# Reshaping a minibinder along the strand edge of a resolvase

The starting design was a 75-residue minibinder that laid its single strand alongside a strand of the target, a resolvase from Cyanophyceae, and rested two helices on the neighbouring surface.

Target: MKLSSYAKKIGVSYKTAHRWWKAGQISGYQLPTGTIIITEEQNYAREKIACIYARVDTIAEKQQLEKQAIKLEKYVIAKKYQIYKVHQEIASGFSDRRNLLNQVLRDDNYNILIVEDCDKLAANGINYIKILLEKTGKKLEIVNFCLSS

Starting binder: GLNFEPGMSAAELTAIARQELRDSARFFREMPRRAAEATRRSGVRYYFSAEPNVMPQVRRRVARRLRAGIRRNQQ

Modelled complex:
Amino acid sequence: MKLSSYAKKIGVSYKTAHRWWKAGQISGYQLPTGTIIITEEQNYAREKIACIYARVDTIAEKQQLEKQAIKLEKYVIAKKYQIYKVHQEIASGFSDRRNLLNQVLRDDNYNILIVEDCDKLAANGINYIKILLEKTGKKLEIVNFCLSS
Amino acid sequence: GLNFEPGMSAAELTAIARQELRDSARFFREMPRRAAEATRRSGVRYYFSAEPNVMPQVRRRVARRLRAGIRRNQQ
């Protein structure tokens, strides 16, 4: 099927689907006309590309930051997700000026954001972040919630 | 960490506090290097960032804990 039809089918923008094809995350080929044809059978299971975000409030929790990142990496490997980037940040969960979180929210080259708990992502406004991710073709995955369910 | 125990002298408490400040400063300096090294080793990009006021906050917290610890152990 055409890349445009594939994007519509799976509920992402054409720009997002094009980026995934160009990065090799969905299988397809380009016709001489420039049209991109997705080979849907080779894409039976869409690959999950995981962006990892770990956060603590203060440097007093520095060991917890490292342990958090290791836990998230192990989770992603066990789920057989592809690890895209790992972010470790010391910043207040109430801050909206977090350098790494802002980079994560602007980045369109992954489809799952991995955090340990909701409060590691934000102390407030997590539903707004979830909506932003969803509108850009991404999902939020909270490891402690997924392990407990 | 600030592992203050009952009966520690002011000198012992101060030594623990100074070590915590050194460890925190080292961690803050070294984390960008560790992220770059992990990136080279694995091919997965690792990023570290901290708010600019992290070390002033650590210094204030350590000073507060040290003063409280000295006061408590003088009883």
């Amino acid at each position: 099927m055409k890349l445009s039809s594939y994007a519509k089918k799976i509920g992402v923008s054409y720009k997002t689907a094009h980026r995934w094809w160009k990065a090799g995350q969905i299988s397809g080929y380009q016709l001489p006309t420039g049209t991109i044809i997705i080979t849907e059978e080779q894409n039976y299971a869409r690959e999950k590309i995981a962006c990892i975000y770990a956060r603590v409030d203060t440097i007093a929790e520095k060991q917890q930051l490292e342990k958090q990142a290791i836990k998230l990496e192990k989770y992603v490997i066990a789920k057989k997700y592809q690890i895209y980037k790992v972010h470790q940040e010391i910043a207040s969960g109430f801050s909206d000026r977090r350098n790494l979180l802002n980079q994560v929210l602007r980045d369109d080259n992954y489809n799952i954001l991995i955090v340990e708990d909701c409060d590691k992502l934000a102390a407030n406004g997590i539903n707004y972040i979830k909506i932003l991710l969803e509108k850009t073709g991404k999902k939020l995955e909270i490891v402690n919630f997924c392990l407990s369910s | 960490g600030l592992n203050f125990e009952p009966g520690m002298s002011a000198a012992e408490l101060t030594a623990i506090a100074r070590q915590e400040l050194r460890d925190s400063a080292r961690f803050f300096r070294e984390m960008p290097r560790r992220a770059a090294e992990a990136t080279r080793r694995s091919g997965v990009r690792y990023y570290f960032s901290a708010e600019p006021n992290v070390m002033p906050q650590v210094r204030r917290r350590v000073a507060r804990r040290l003063r409280a610890g000295i006061r408590r152990n003088q009883q």

Binder residues 45 to 51 made backbone hydrogen bonds with the target's Val86, Gln88 and Ile90. The helices gathered around target Ile59, while binder Glu20 and Arg34 formed salt bridges with target Lys62 and Glu66. All the structures and binding effects we will follow were computed, and none was measured.

## 1. F27Y and S49T

Binder Phe27, in the first helix, touched target Ile59, Lys62 and Glu66, and Ser49, in the strand, touched target Leu100. Predicted binding was essentially unchanged, so the start remained the current lead. Threonine preserved serine's contacts, while tyrosine let go of Glu66.

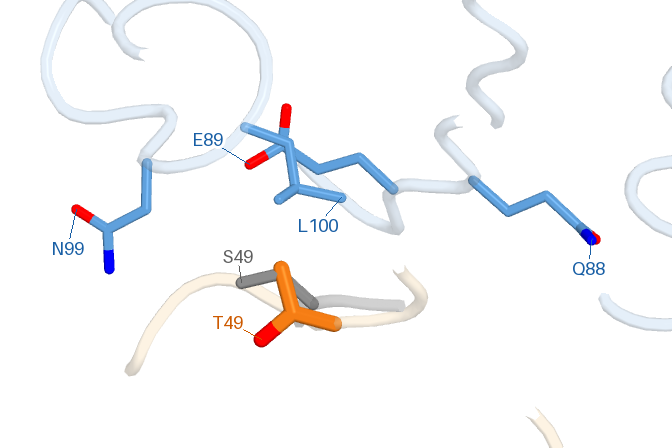
S49T near target Gln88 and Leu100, with the old side chain gray, the new one orange and target residues blue. Dashes in these pictures mark polar contacts in a single prediction; only those that persist from model to model count as bonds in the text.

## 2. R45Q and Y47S

The binder's loop residue Arg45 lay against target Lys85, and its strand residue Tyr47 covered target Lys85, His87 and Leu100. This variant was a better predicted binder and became the current lead. The backbone bonds survived, though Ser47 packed only against Leu100. Removing a positive charge beside Lys85 probably helped, but neither change was tested alone.

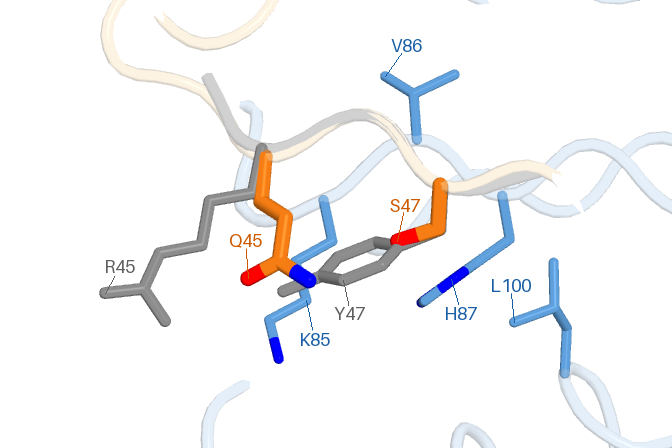
R45Q and Y47S beside target Lys85, His87 and Leu100.

## 3. F28S and F48R

Binder Phe28, in the first helix, touched target Ile59, and strand residue Phe48 met target Leu65, Gln88 and Ile90. The result was a far poorer predicted binder with no reliable placement. Two polar replacements probably stripped away hydrophobic packing.

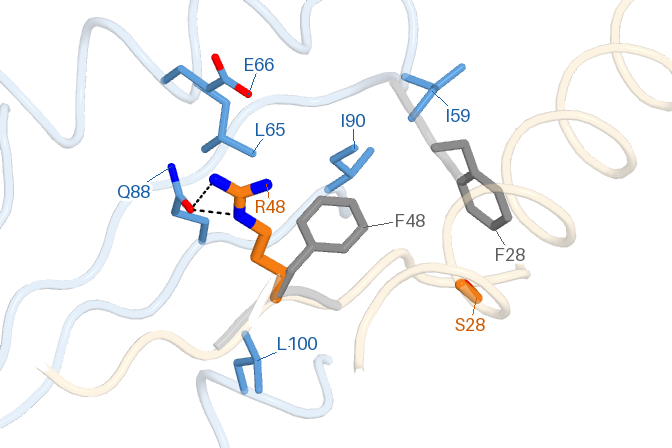
F28S and F48R with target Ile59, Leu65 and Ile90.

## 4. F27R and M31H

In the binder's first helix, Phe27 rested on target Ile59, Lys62 and Glu66, while Met31 grazed target Glu66 and Gln88. A much poorer predicted binder emerged, its position uncertain. Arginine may have sacrificed aromatic packing while bringing positive charge near Lys62.

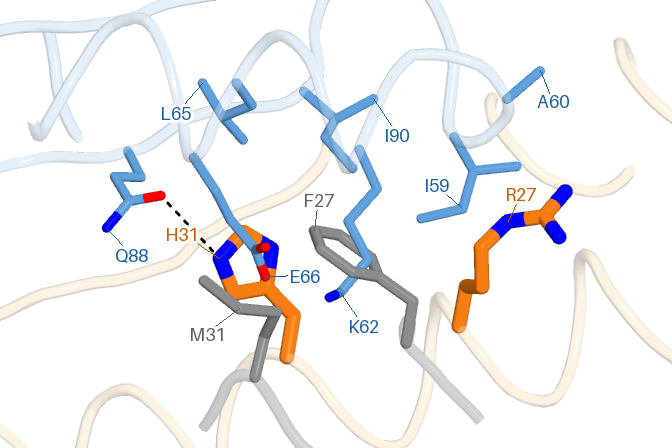
F27R and M31H near target Ile59, Lys62 and Glu66.

## 5. Y46R and S47L

On the binder strand, Tyr46 touched target Val86 and hydrogen-bonded to target Glu73, while Ser47 met target Leu100. The pair made a far poorer predicted binder that could not be placed reliably. Arginine might complement Glu73 in charge, yet perhaps could not replace the ring's packing.

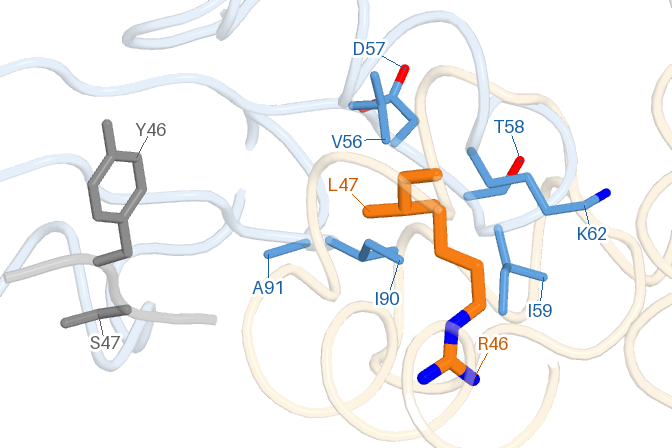
Y46R and S47L laid onto the earlier pose, with target Ile59, Lys62 and Ile90.

## 6. R34P and Y46I

Binder Arg34 formed the salt bridge to target Glu66, and Tyr46 bonded to target Glu73. This was a much poorer predicted binder, lacking a convincing bound arrangement. Proline can disrupt a helix, and neither replacement could supply the old polar interaction, so either might be responsible.

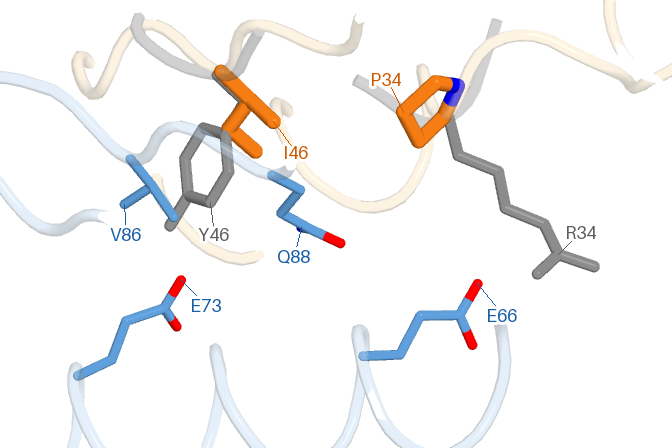
R34P and Y46I with target Glu66, Glu73 and Val86.

## 7. F27Y and Q57E

Binder Phe27 lay on target Ile59, Lys62 and Glu66, whereas Gln57, in the second helix, had no lasting target contact. The changes gave a better predicted binder, and both were carried forward.

Tyr27 lost Glu66, and Glu57 still had no steady partner. Binder Phe28 gained target Ile90 and binder Glu51 bonded to target Ser95, while the binder's Glu20 salt bridge and Val54 contact with Ile59 disappeared. These mixed shifts offer no clear explanation.

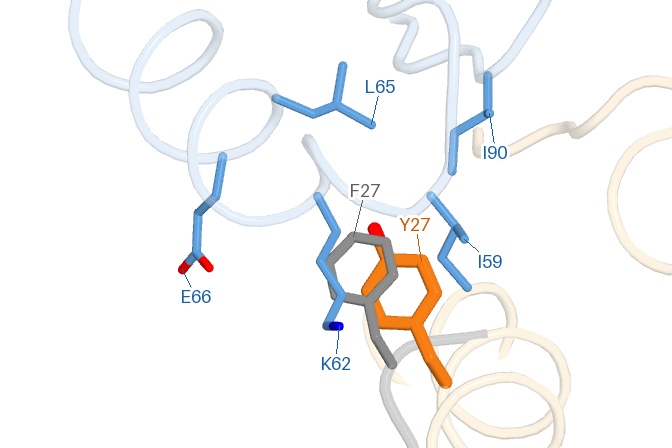
F27Y among target Ile59, Lys62 and Glu66.

## 8. F28E and A50G

Binder Phe28 now touched target Ile59 and Ile90, and strand residue Ala50 just brushed the latter. The variant was a far poorer predicted binder, with no dependable pose. A charge probably suited the isoleucines badly, and glycine may have loosened the strand.

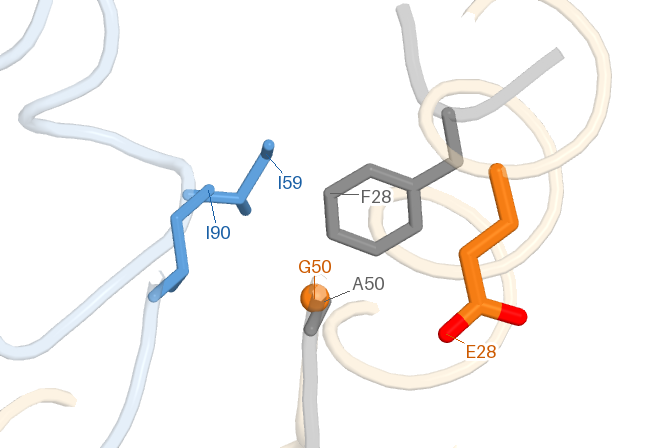
F28E and A50G beside target Ile59 and Ile90.

## 9. S24A and S47D

Binder Ser24, in the first helix, lightly touched target Ile59, while Ser47 paired with the target strand beside Leu100. Replacing both produced a much poorer predicted binder whose placement was unresolved. Aspartate generally favors strands poorly and may have weakened the pairing.

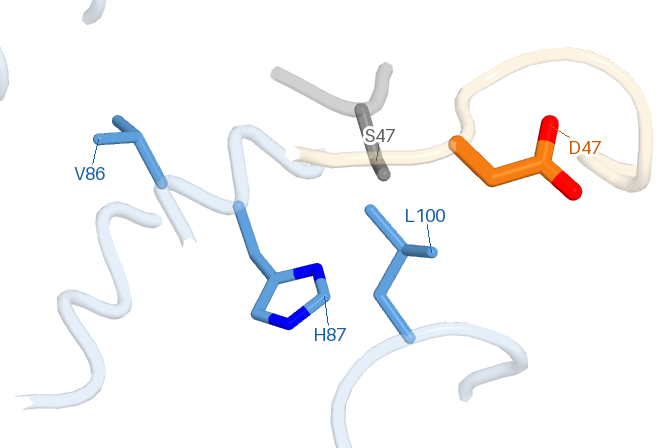
S47D laid onto the earlier pose, near target Val86, His87 and Leu100.

## 10. Q45D and S47W

Binder Gln45 leaned on target Lys85, and Ser47 on target Leu100. This variant was a poorer predicted binder. The old contacts persisted and tryptophan added target His87, so the contacts do not explain the decline. Asp45 formed no salt bridge with Lys85.

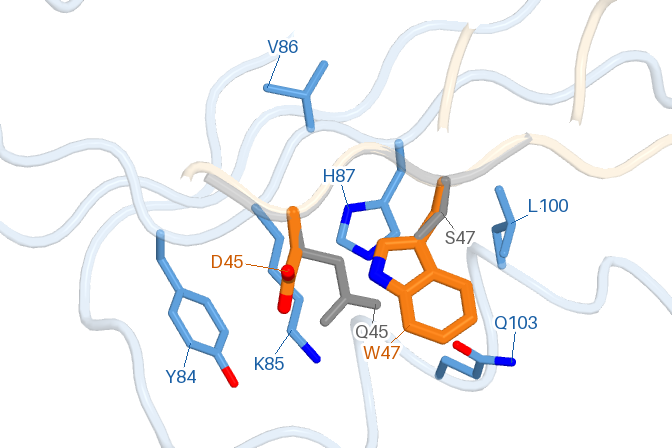
Q45D and S47W with target Lys85, His87 and Leu100.

## 11. Y46V and V58K

Binder Tyr46 engaged target Glu73 and Val86, and Val58, in the second helix, touched target Ile59. The outcome was a far poorer predicted binder without a trustworthy pose. Losing tyrosine's reach or putting a charge against Ile59 could each have hurt.

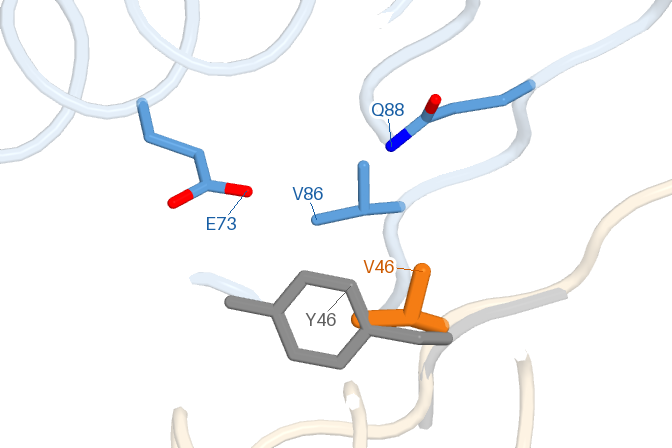
Y46V near target Glu73, Val86 and Gln88.

## 12. Y46L and E51Q

Binder Tyr46 bonded to target Glu73, while loop residue Glu51 contacted target Ile90, Ala91, Ser92 and Ser95. Together the changes made a much poorer predicted binder. Gln51 kept all those contacts, but Leu46 lost Glu73 and only skimmed target Val86 and Gln88. That points toward the missing tyrosine, although the lost charge at 51 could also matter.

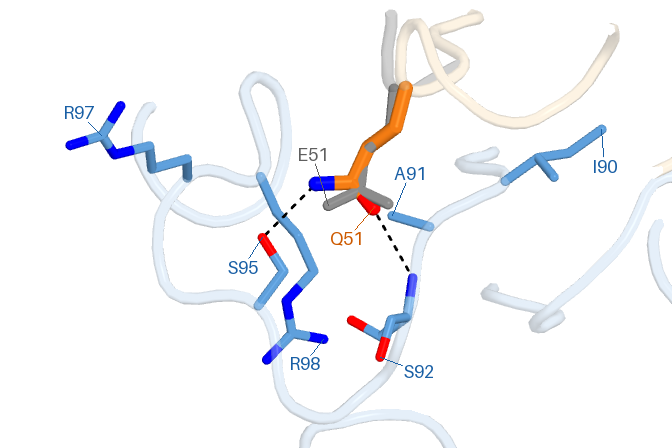
E51Q beside target Ala91, Ser92 and Ser95.

## 13. E51D and V58M

Binder Glu51 reached target Ala91, Ser92 and Ser95, and Val58 sat on target Ile59. A better predicted binder resulted and took over as the current lead.

Asp51 retained only its backbone bond to target Ile90, while Met58 spanned target Ile59 and Ala60. Binder Glu20 regained its salt bridge to target Lys62, and binder Ser24 bonded to that lysine too. Methionine's longer reach and these polar contacts may have outweighed the losses.

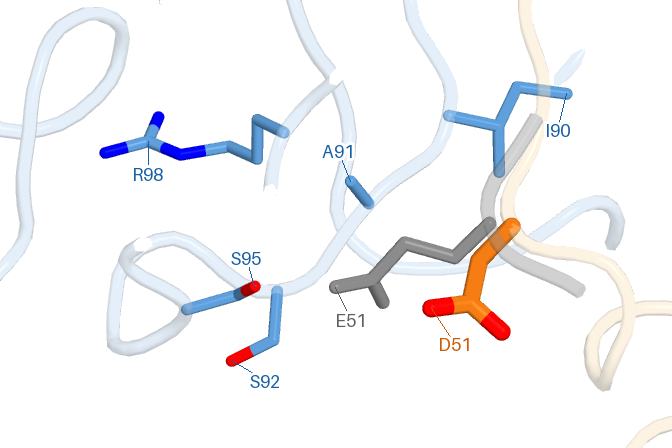
E51D near target Ile90, Ala91 and Ser95.

## 14. F48Y and S49L

Binder Phe48 lay against target Gln88 and Ile90, and Ser49 made backbone bonds to both. This pair yielded a far poorer predicted binder with no settled position. The added hydroxyl or the bulkier leucine may have crowded the paired strands.

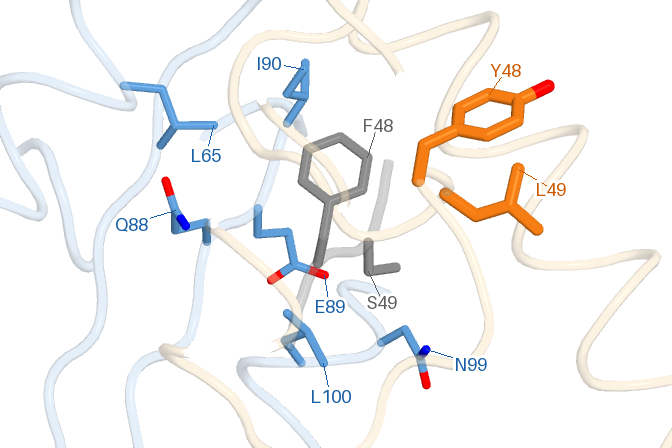
F48Y and S49L laid onto the earlier pose, with target Gln88, Ile90 and Leu100.

## 15. S24D and V44R

Binder Ser24 touched target Ile59 and bonded to Lys62, while loop residue Val44 met target Ile83. The variant was a much poorer predicted binder. Asp24 formed a salt bridge with Lys62 as binder Glu20 lost its own, and binder Met58 left target Ala60. Arg44 still touched Ile83, but its charge may have been unwelcome near target Lys85.

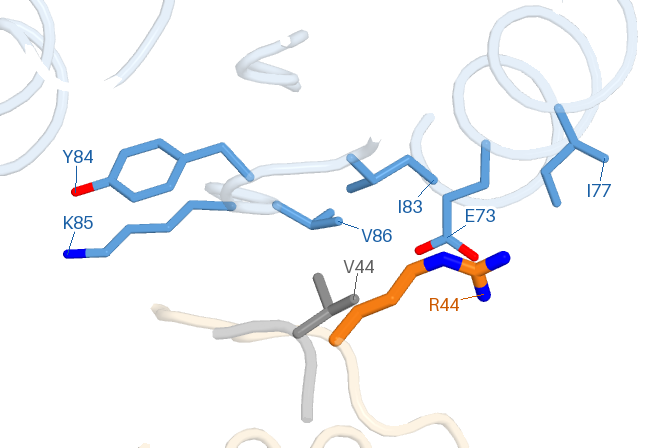
V44R beside target Ile83 and Lys85.

## 16. Q45F and S47N

Binder Gln45 and Ser47 both made backbone bonds to target Val86. Changing them gave a far poorer predicted binder, with no credible docking. Asparagine's low preference for strands may have contributed, though the cause remains unclear.

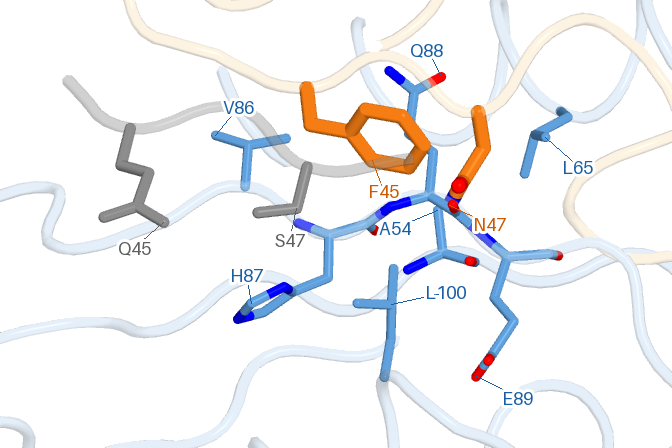
Q45F and S47N laid onto the earlier pose, near target Val86, His87 and Gln88.

## 17. S24D and M58A

Binder Ser24 bonded to target Lys62, and Met58 covered target Ile59 and Ala60. Predicted binding stayed about level, and the current lead was kept. Asp24 again bridged to Lys62, perhaps offsetting alanine's faint contact with Ile59. Since S24D was tolerated here, V44R was the likelier problem in variant 15.

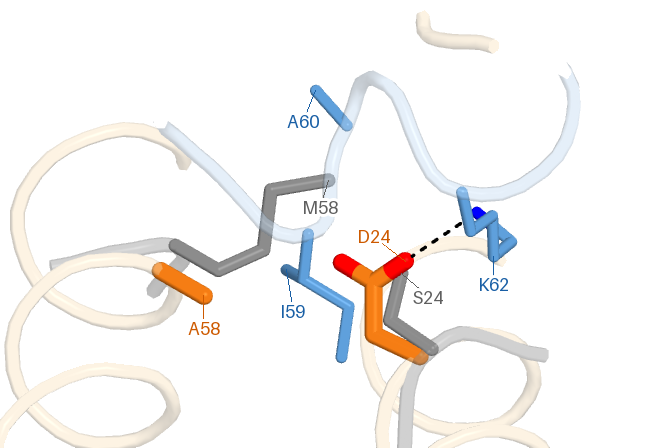
S24D and M58A with target Ile59, Ala60 and Lys62.

## 18. Y27F and F28L

In the current lead, Tyr27 touched target Ile59, Lys62 and Glu66, and binder Phe28 touched Ile59. The variant was a better predicted binder, and both changes were kept. Phe27 additionally reached target Ile90, while Leu28 held on to Ile59. The slimmer pair may have fitted the hydrophobic patch more closely.

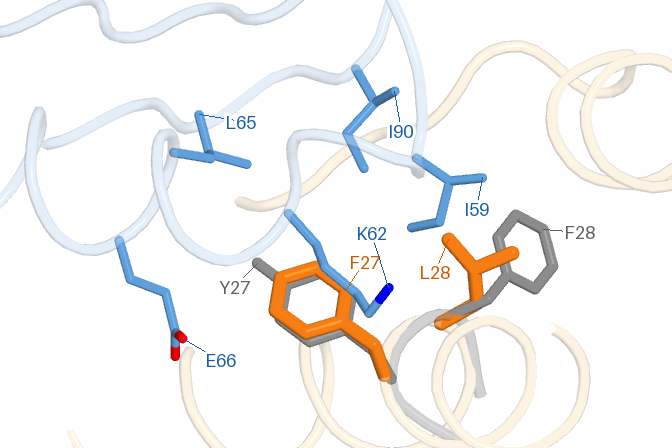
Y27F and F28L among target Ile59, Lys62 and Ile90.

## What this target wants from a binder

Variant 18 ranked highest and was a far better predicted binder than the start, with a confidently modelled interface. It carried F28L, R45Q, Y47S, E51D, Q57E and V58M.

Final binder: GLNFEPGMSAAELTAIARQELRDSARFLREMPRRAAEATRRSGVQYSFSADPNVMPEMRRRVARRLRAGIRRNQQ

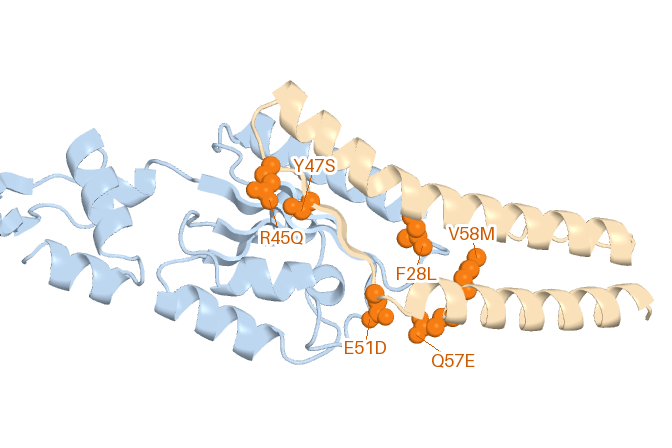
The final complex, with the target pale blue, the binder pale orange and side chains that differ from the start as orange spheres.

The predictions favor a binder strand paired with target Val86, Gln88 and Ile90. Along that stretch, they favor neutral Gln45 beside target Lys85, Tyr46 reaching target Glu73, small residues at 47 and 49, and Phe48 against target Leu65 and Ile90. On the binder helices, they favor hydrophobic side chains at 27, 28 and 58 around target Ile59, flanked by Glu20 and Arg34 opposite target Lys62 and Glu66.

Because changes came in pairs, these individual preferences are inferences. With that caution, the predictions argue against replacing binder Tyr46, putting positive charge at 44 or 45, introducing proline into the first helix or glycine into the strand, and placing charged side chains at 27, 28, 48 or 58.